# Reshaping a nanobody's interface with a STAS domain protein

The target was a STAS domain-containing protein from Flavobacteriaceae, and the sequence used may be just one domain of it. The binding site combined a helical face, bearing both hydrophobic and acidic side chains, with a neighbouring loop and the N-terminal strand.

Target sequence: MTLEIRNDNNYFKLKGILNKRNLAFFKAEIDAVFETFNTITLNIEDLVGIDRHGVKAISELQNQALANNKRLSVIGLGNNKVYSSFKAAEKVA

Starting nanobody (VHH): QVQLVESGGGLVQAGGSLRLSCAASGFTFPIHYMAWYRQAPGKEREWVAAISVPRDSTRYADSVKGRFTISRDNAKNTVYLQMNSLKPEDTAVYYCNVIVRTPSGTYKDYWGQGTQVTVSA

Binding was never measured: every structure and effect described here came from a predictive model. Residues are numbered sequentially along each chain, without an antibody numbering scheme.

In the starting complex, the nanobody's H32, Y33, I99 and Y107 gathered around target F25. Framework residues Y37 and W47 met target R21 and A24, while R55 and R59 of CDR2 lay along the helix and D109 of CDR3 reached target M1. Each step altered the current lead, meaning the best design so far, and was compared with it. All substitutions were in the nanobody.

## CDR2 and the helical face

The first step was S57R in CDR2, owing to which the complex was predicted to strengthen. Serine had made no lasting contact with the target, whereas arginine formed salt bridges with target D31 and E35. A long, positively charged side chain can reach carboxylates that a short one cannot, which probably explained the gain. This variant became the current lead.

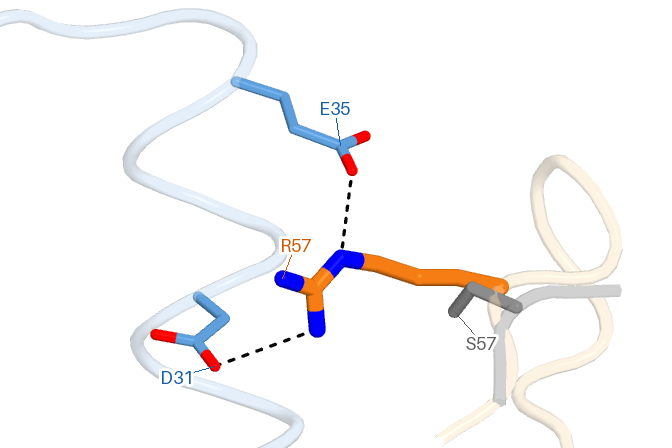
S57R beside target D31 and E35, with the old side chain in gray, the new one in orange and target residues in blue. These views use one predicted model apiece and draw its polar contacts as dashes; the description keeps to bonds found in a majority of the models.

The effect of the next CDR2 substitution, S52R, on predicted binding was positive. Serine had only grazed target A28. Arginine lay against target E29 and A32 and formed a salt bridge with E29, apparently making use of both its hydrocarbon stem and its charged tip. Although the nanobody's Y107 lost a hydrogen bond to E29, R52 was carried forward with R57.

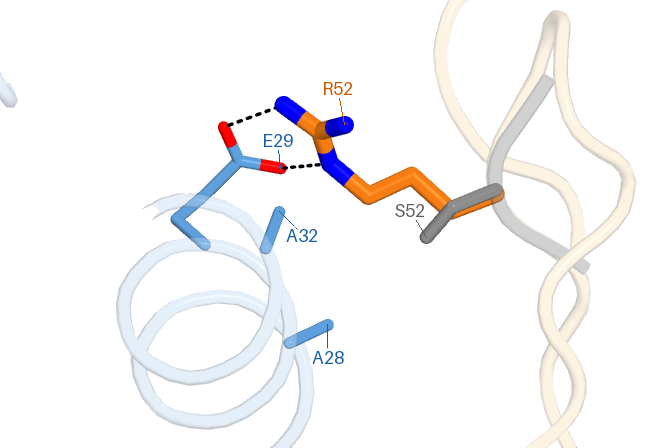
S52R with target A28, E29 and A32.

The Y33W+R52I variant, altered in CDR1 and CDR2, looked like a far worse binder than the current lead in the prediction. Tryptophan kept tyrosine's contact with target F25 but touched A24 instead of A28. Isoleucine gave up arginine's salt bridge and found no steady partner. New hydrogen bonds from CDR3 to target I5, N7 and E29 evidently did not compensate. This step alone could not apportion the loss, and both substitutions were dropped.

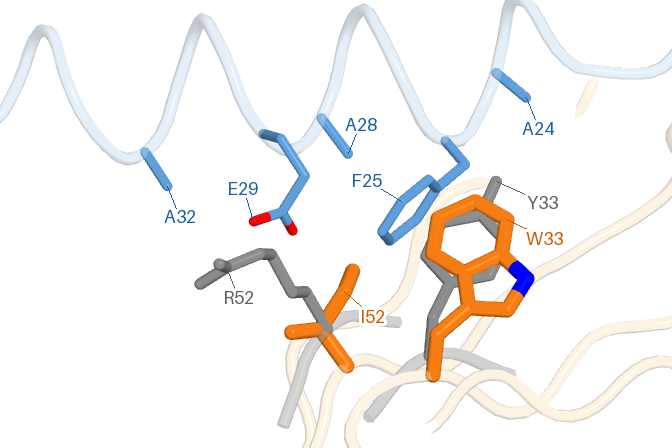
Y33W+R52I with target A24, F25, A28, E29 and A32.

## CDR3 and the target's N-terminus

For the D109S variant, in CDR3, the predicted affinity declined sharply. Aspartate had rested against target M1 and hydrogen-bonded to its backbone, while serine made no stable contact. The nanobody's Y33 also lost touch with target A28. The shorter, uncharged side chain seemed unable to hold the start of the target chain, so D109 stayed.

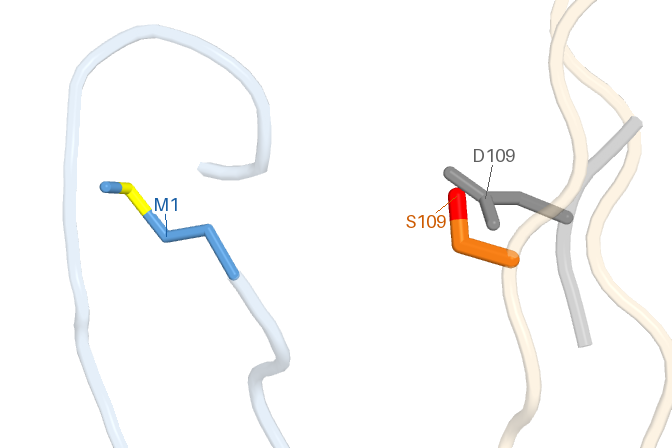
D109S with target M1.

Owing to F29D+Y107F, the modelled complex strengthened. Nanobody position 29, in CDR1, had no steady target contact as either phenylalanine or aspartate. At CDR3 position 107, removing the hydroxyl left a ring that still lay against target I5 and F25 but no longer met M1. Phenylalanine suits such hydrophobic neighbours, yet the contacts did not explain the gain, and neither substitution could be credited alone. Both joined R52 and R57 in the current lead.

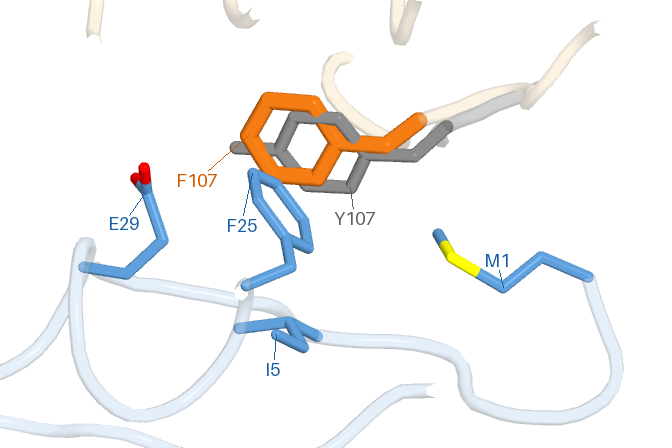
Y107F with target M1, I5, F25 and E29.

## CDR2 opposite the target's glutamates

The effect of R52F on predicted binding was strongly negative. Phenylalanine settled against target F25 and A28, abandoning arginine's contacts with E29 and A32. CDR3 gained backbone hydrogen bonds to target I5 and N7 but lost its bonds to M1 and R6, and framework R45 came close to the like-charged target R21. Hydrophobic contact appeared to be a poor exchange for the salt bridge, and R52 was retained.

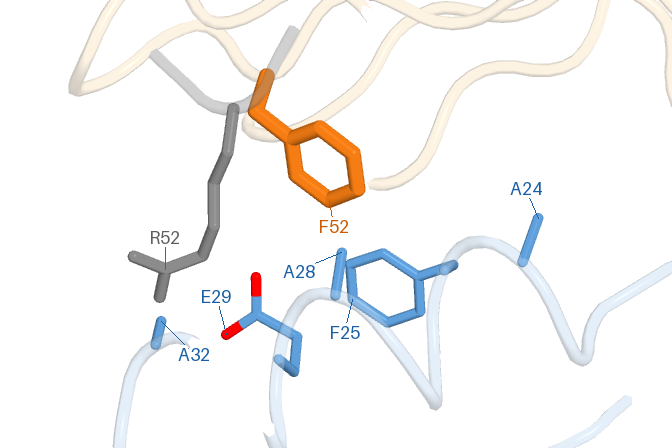
R52F with target A24, F25, A28, E29 and A32.

In the model, the R55N variant looked like neither a better nor a worse binder than the current lead. Arginine's salt bridge with target E35 gave way to a hydrogen bond from asparagine, and the nanobody's R59 gained a hydrogen bond to the backbone of target A24. A neutral polar group may have sufficed because R57 was also placed to pair with E35. With no clear advantage, the substitution was not adopted.

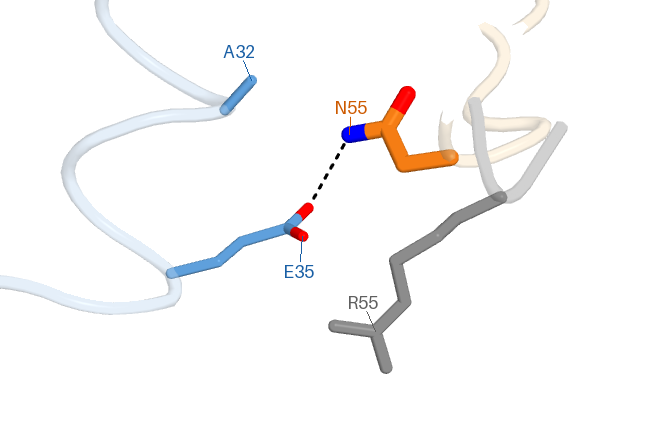
R55N with target A32 and E35.

For the R52M variant, the computed affinity declined. Methionine, long and flexible like arginine, lay against target A28 and E29 but could not form a salt bridge. CDR3 picked up hydrogen bonds to target N7, while D109 lost its bond to M1. Length without charge seemed to preserve only part of arginine's contribution, and the lead was unchanged.

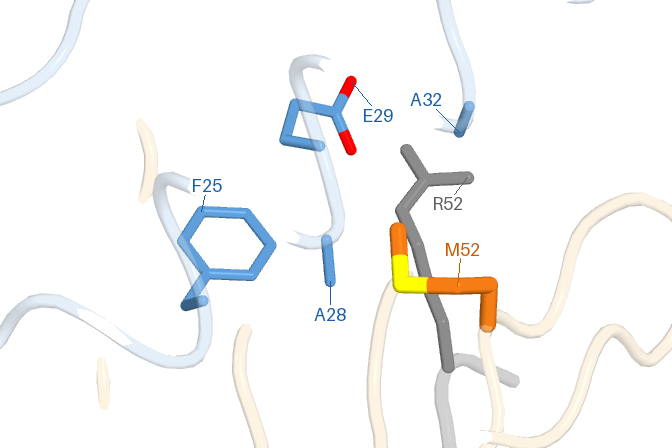
R52M with target F25, A28, E29 and A32.

Owing to R52I, now made on its own, the complex was predicted to weaken greatly. The branched side chain touched only target A28, leaving E29 and A32. The loss spread further: R55 no longer paired with target E35, and the CDR3 hydrogen bonds to M1 and R6 disappeared. Isoleucine was rejected, and this result suggested that it could have accounted for much of the earlier Y33W+R52I decline.

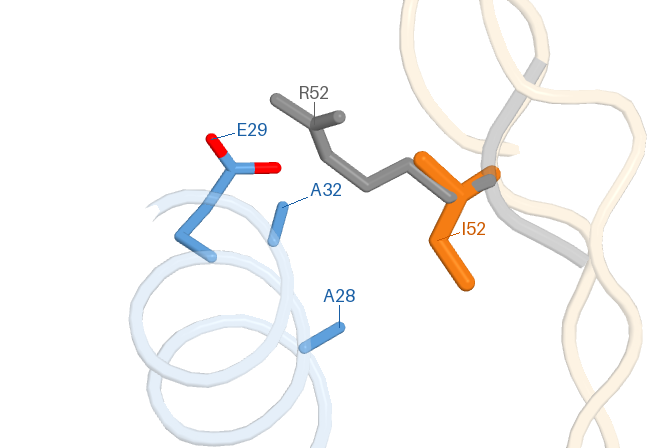
R52I with target A28, E29 and A32.

The effect of R52S, a return to the starting residue, on modelled binding was negative. Serine again just brushed target A28, and the salt bridge with E29 was gone. With no contact changes elsewhere, this was the cleanest evidence for arginine's value, and R52 stayed. Serine cost less than phenylalanine or isoleucine, perhaps because it disturbed the surrounding interface less.

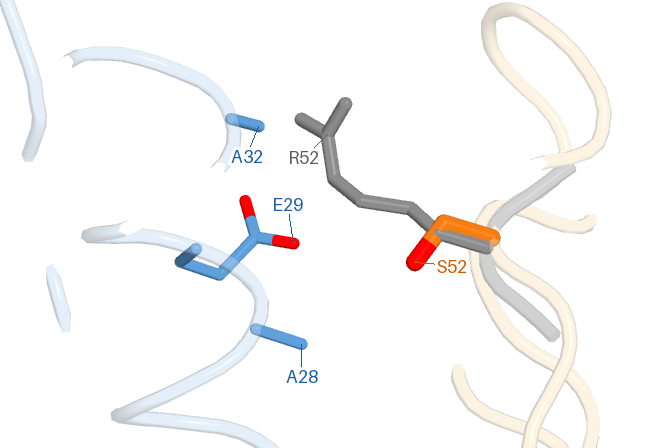
R52S with target A28, E29 and A32.

## The loops around target F25 and the helix

The Y33W variant, with no accompanying substitution, looked like a worse binder than the current lead in the prediction. Tryptophan kept contact with target F25 and A28 and added A24, but lacked tyrosine's hydrogen bond to the F25 backbone. The nanobody's S104 also lost its backbone hydrogen bond to target R6. The larger ring may have fitted awkwardly despite touching more of the target, and Y33 was kept.

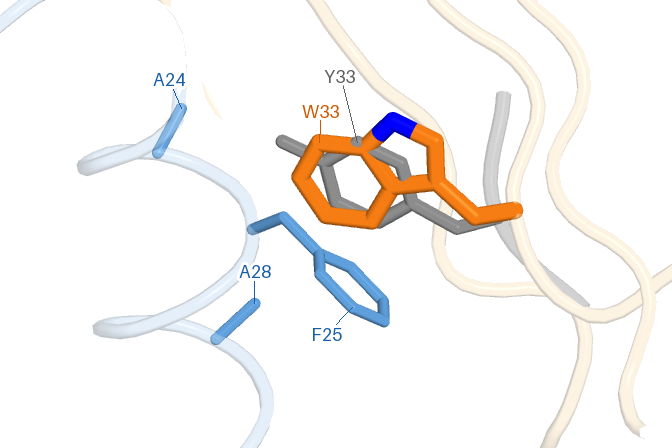
Y33W with target A24, F25 and A28.

For the R55K+F107E variant, the predicted affinity fell steeply. The model could not place this nanobody reliably, so no new contacts could be read. Lysine preserved the positive charge that had faced target E35, whereas glutamate put a negative charge where a ring had met target I5 and F25. Chemistry made F107E the likelier cause, but the step did not separate them. Neither was carried forward.

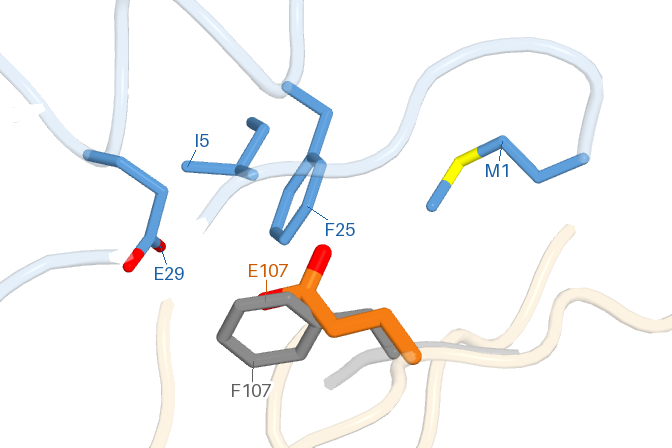
F107E with target M1, I5, F25 and E29, the variant overlaid on the earlier design's pose.

With Y33H, the complex was predicted to stay about as stable as before. Histidine remained against target F25 but lost tyrosine's backbone hydrogen bond and its contact with A28, which the nanobody's R52 now touched. That hydrogen bond therefore seemed dispensable, making bulk a better explanation for the tryptophan result. A smaller aromatic ring was tolerated, but it did not displace the current lead.

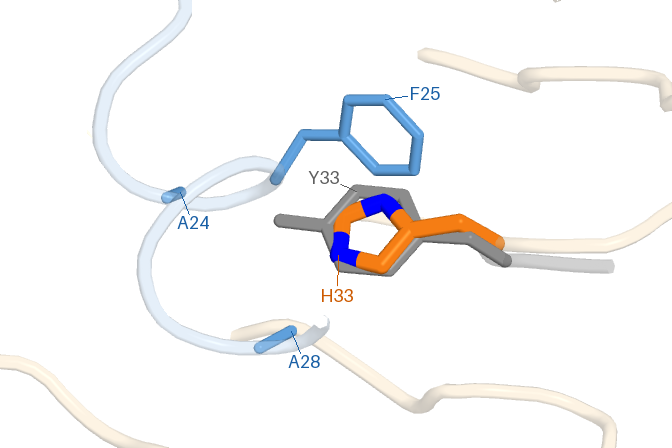
Y33H with target A24, F25 and A28.

The effect of F107L on computed binding was strongly negative. Phenylalanine had spanned target I5 and F25, whereas leucine reached only F25, and the nanobody's Y33 lost contact with target A28. Hydrophobicity alone was apparently insufficient: bridging the strand and the helix seemed to need the reach and flat face of a ring. F107 was retained.

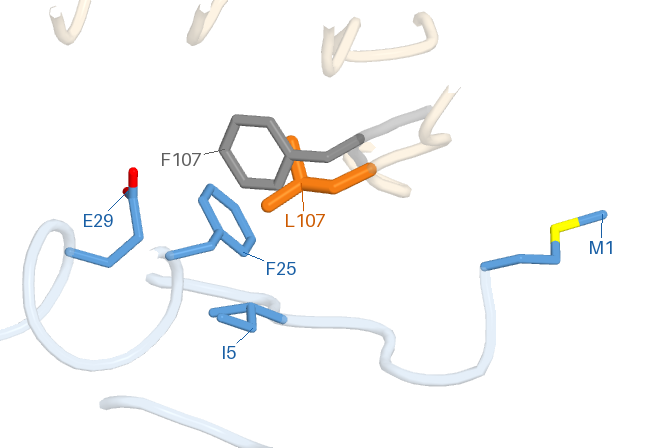
F107L with target M1, I5, F25 and E29.

The modelled R52D variant looked like a far worse binder than the current lead. Aspartate placed a negative charge near target E29, turning arginine's attraction into likely repulsion. The nanobody's R55 switched its salt bridge from target E35 to E29, and D109 lost its hydrogen bond to M1. That rearrangement evidently did not offset the charge reversal, and the substitution was discarded.

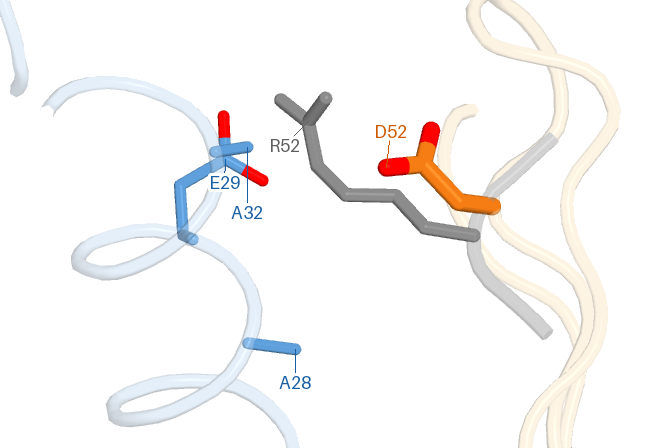
R52D with target A28, E29 and A32.

For the Y33R+R57Y variant, the expected affinity dropped substantially. No dependable binding arrangement emerged, so any explanation rested on the lead's contacts. The pair replaced the ring beside target F25 with a charged side chain and removed the arginine that had paired with target E35. Either change could have been damaging, and neither was kept.

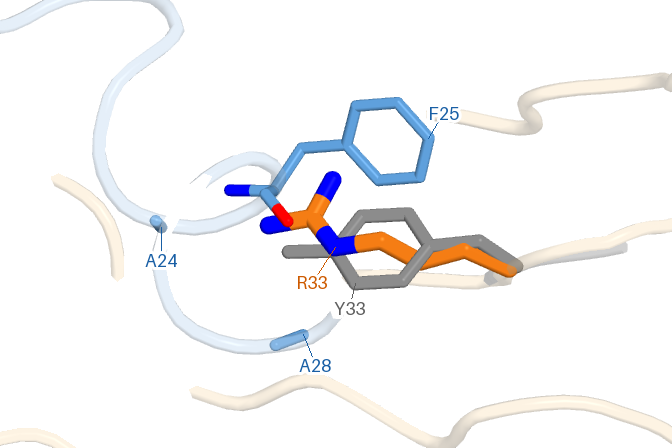
Y33R with target A24, F25 and A28, the variant overlaid on the earlier design's pose.

## What the target wants from a binder

The best design overall carried F29D+S52R+S57R+Y107F. It was predicted to bind far better than the starting nanobody, and its interface was modelled with confidence.

Final nanobody: QVQLVESGGGLVQAGGSLRLSCAASGFTDPIHYMAWYRQAPGKEREWVAAIRVPRDRTRYADSVKGRFTISRDNAKNTVYLQMNSLKPEDTAVYYCNVIVRTPSGTFKDYWGQGTQVTVSA

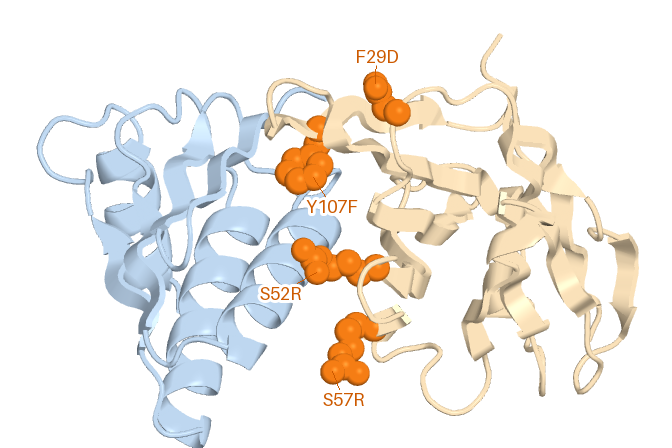
The whole final complex, with the target in pale blue, the nanobody in pale orange and side chains that differ from the start as orange spheres.

The predictions favored long, positive side chains in CDR2 facing the acidic helix. Nanobody R52 paired with target E29 and outperformed every alternative tried. R57 paired with target E35, while the unaltered R59 met D31. Position 55 was more forgiving and accepted asparagine.

Around target F25, the predictions favored aromatic rings of suitable size: tyrosine or histidine at nanobody position 33, and phenylalanine at 107, where it also reached target I5. Aspartate at 109 was preferred for holding target M1. Nanobody H32, Y37, W47, I99, S104 and T106 contributed contacts but were never varied, and the separate value of D29 remained unknown.

The choices to avoid, according to the predictions, were hydrophobic, small or acidic residues at nanobody position 52, tryptophan at 33, leucine at 107 and serine at 109. Charged replacements for the rings at 33 and 107 also looked risky, although they were tried only alongside other substitutions.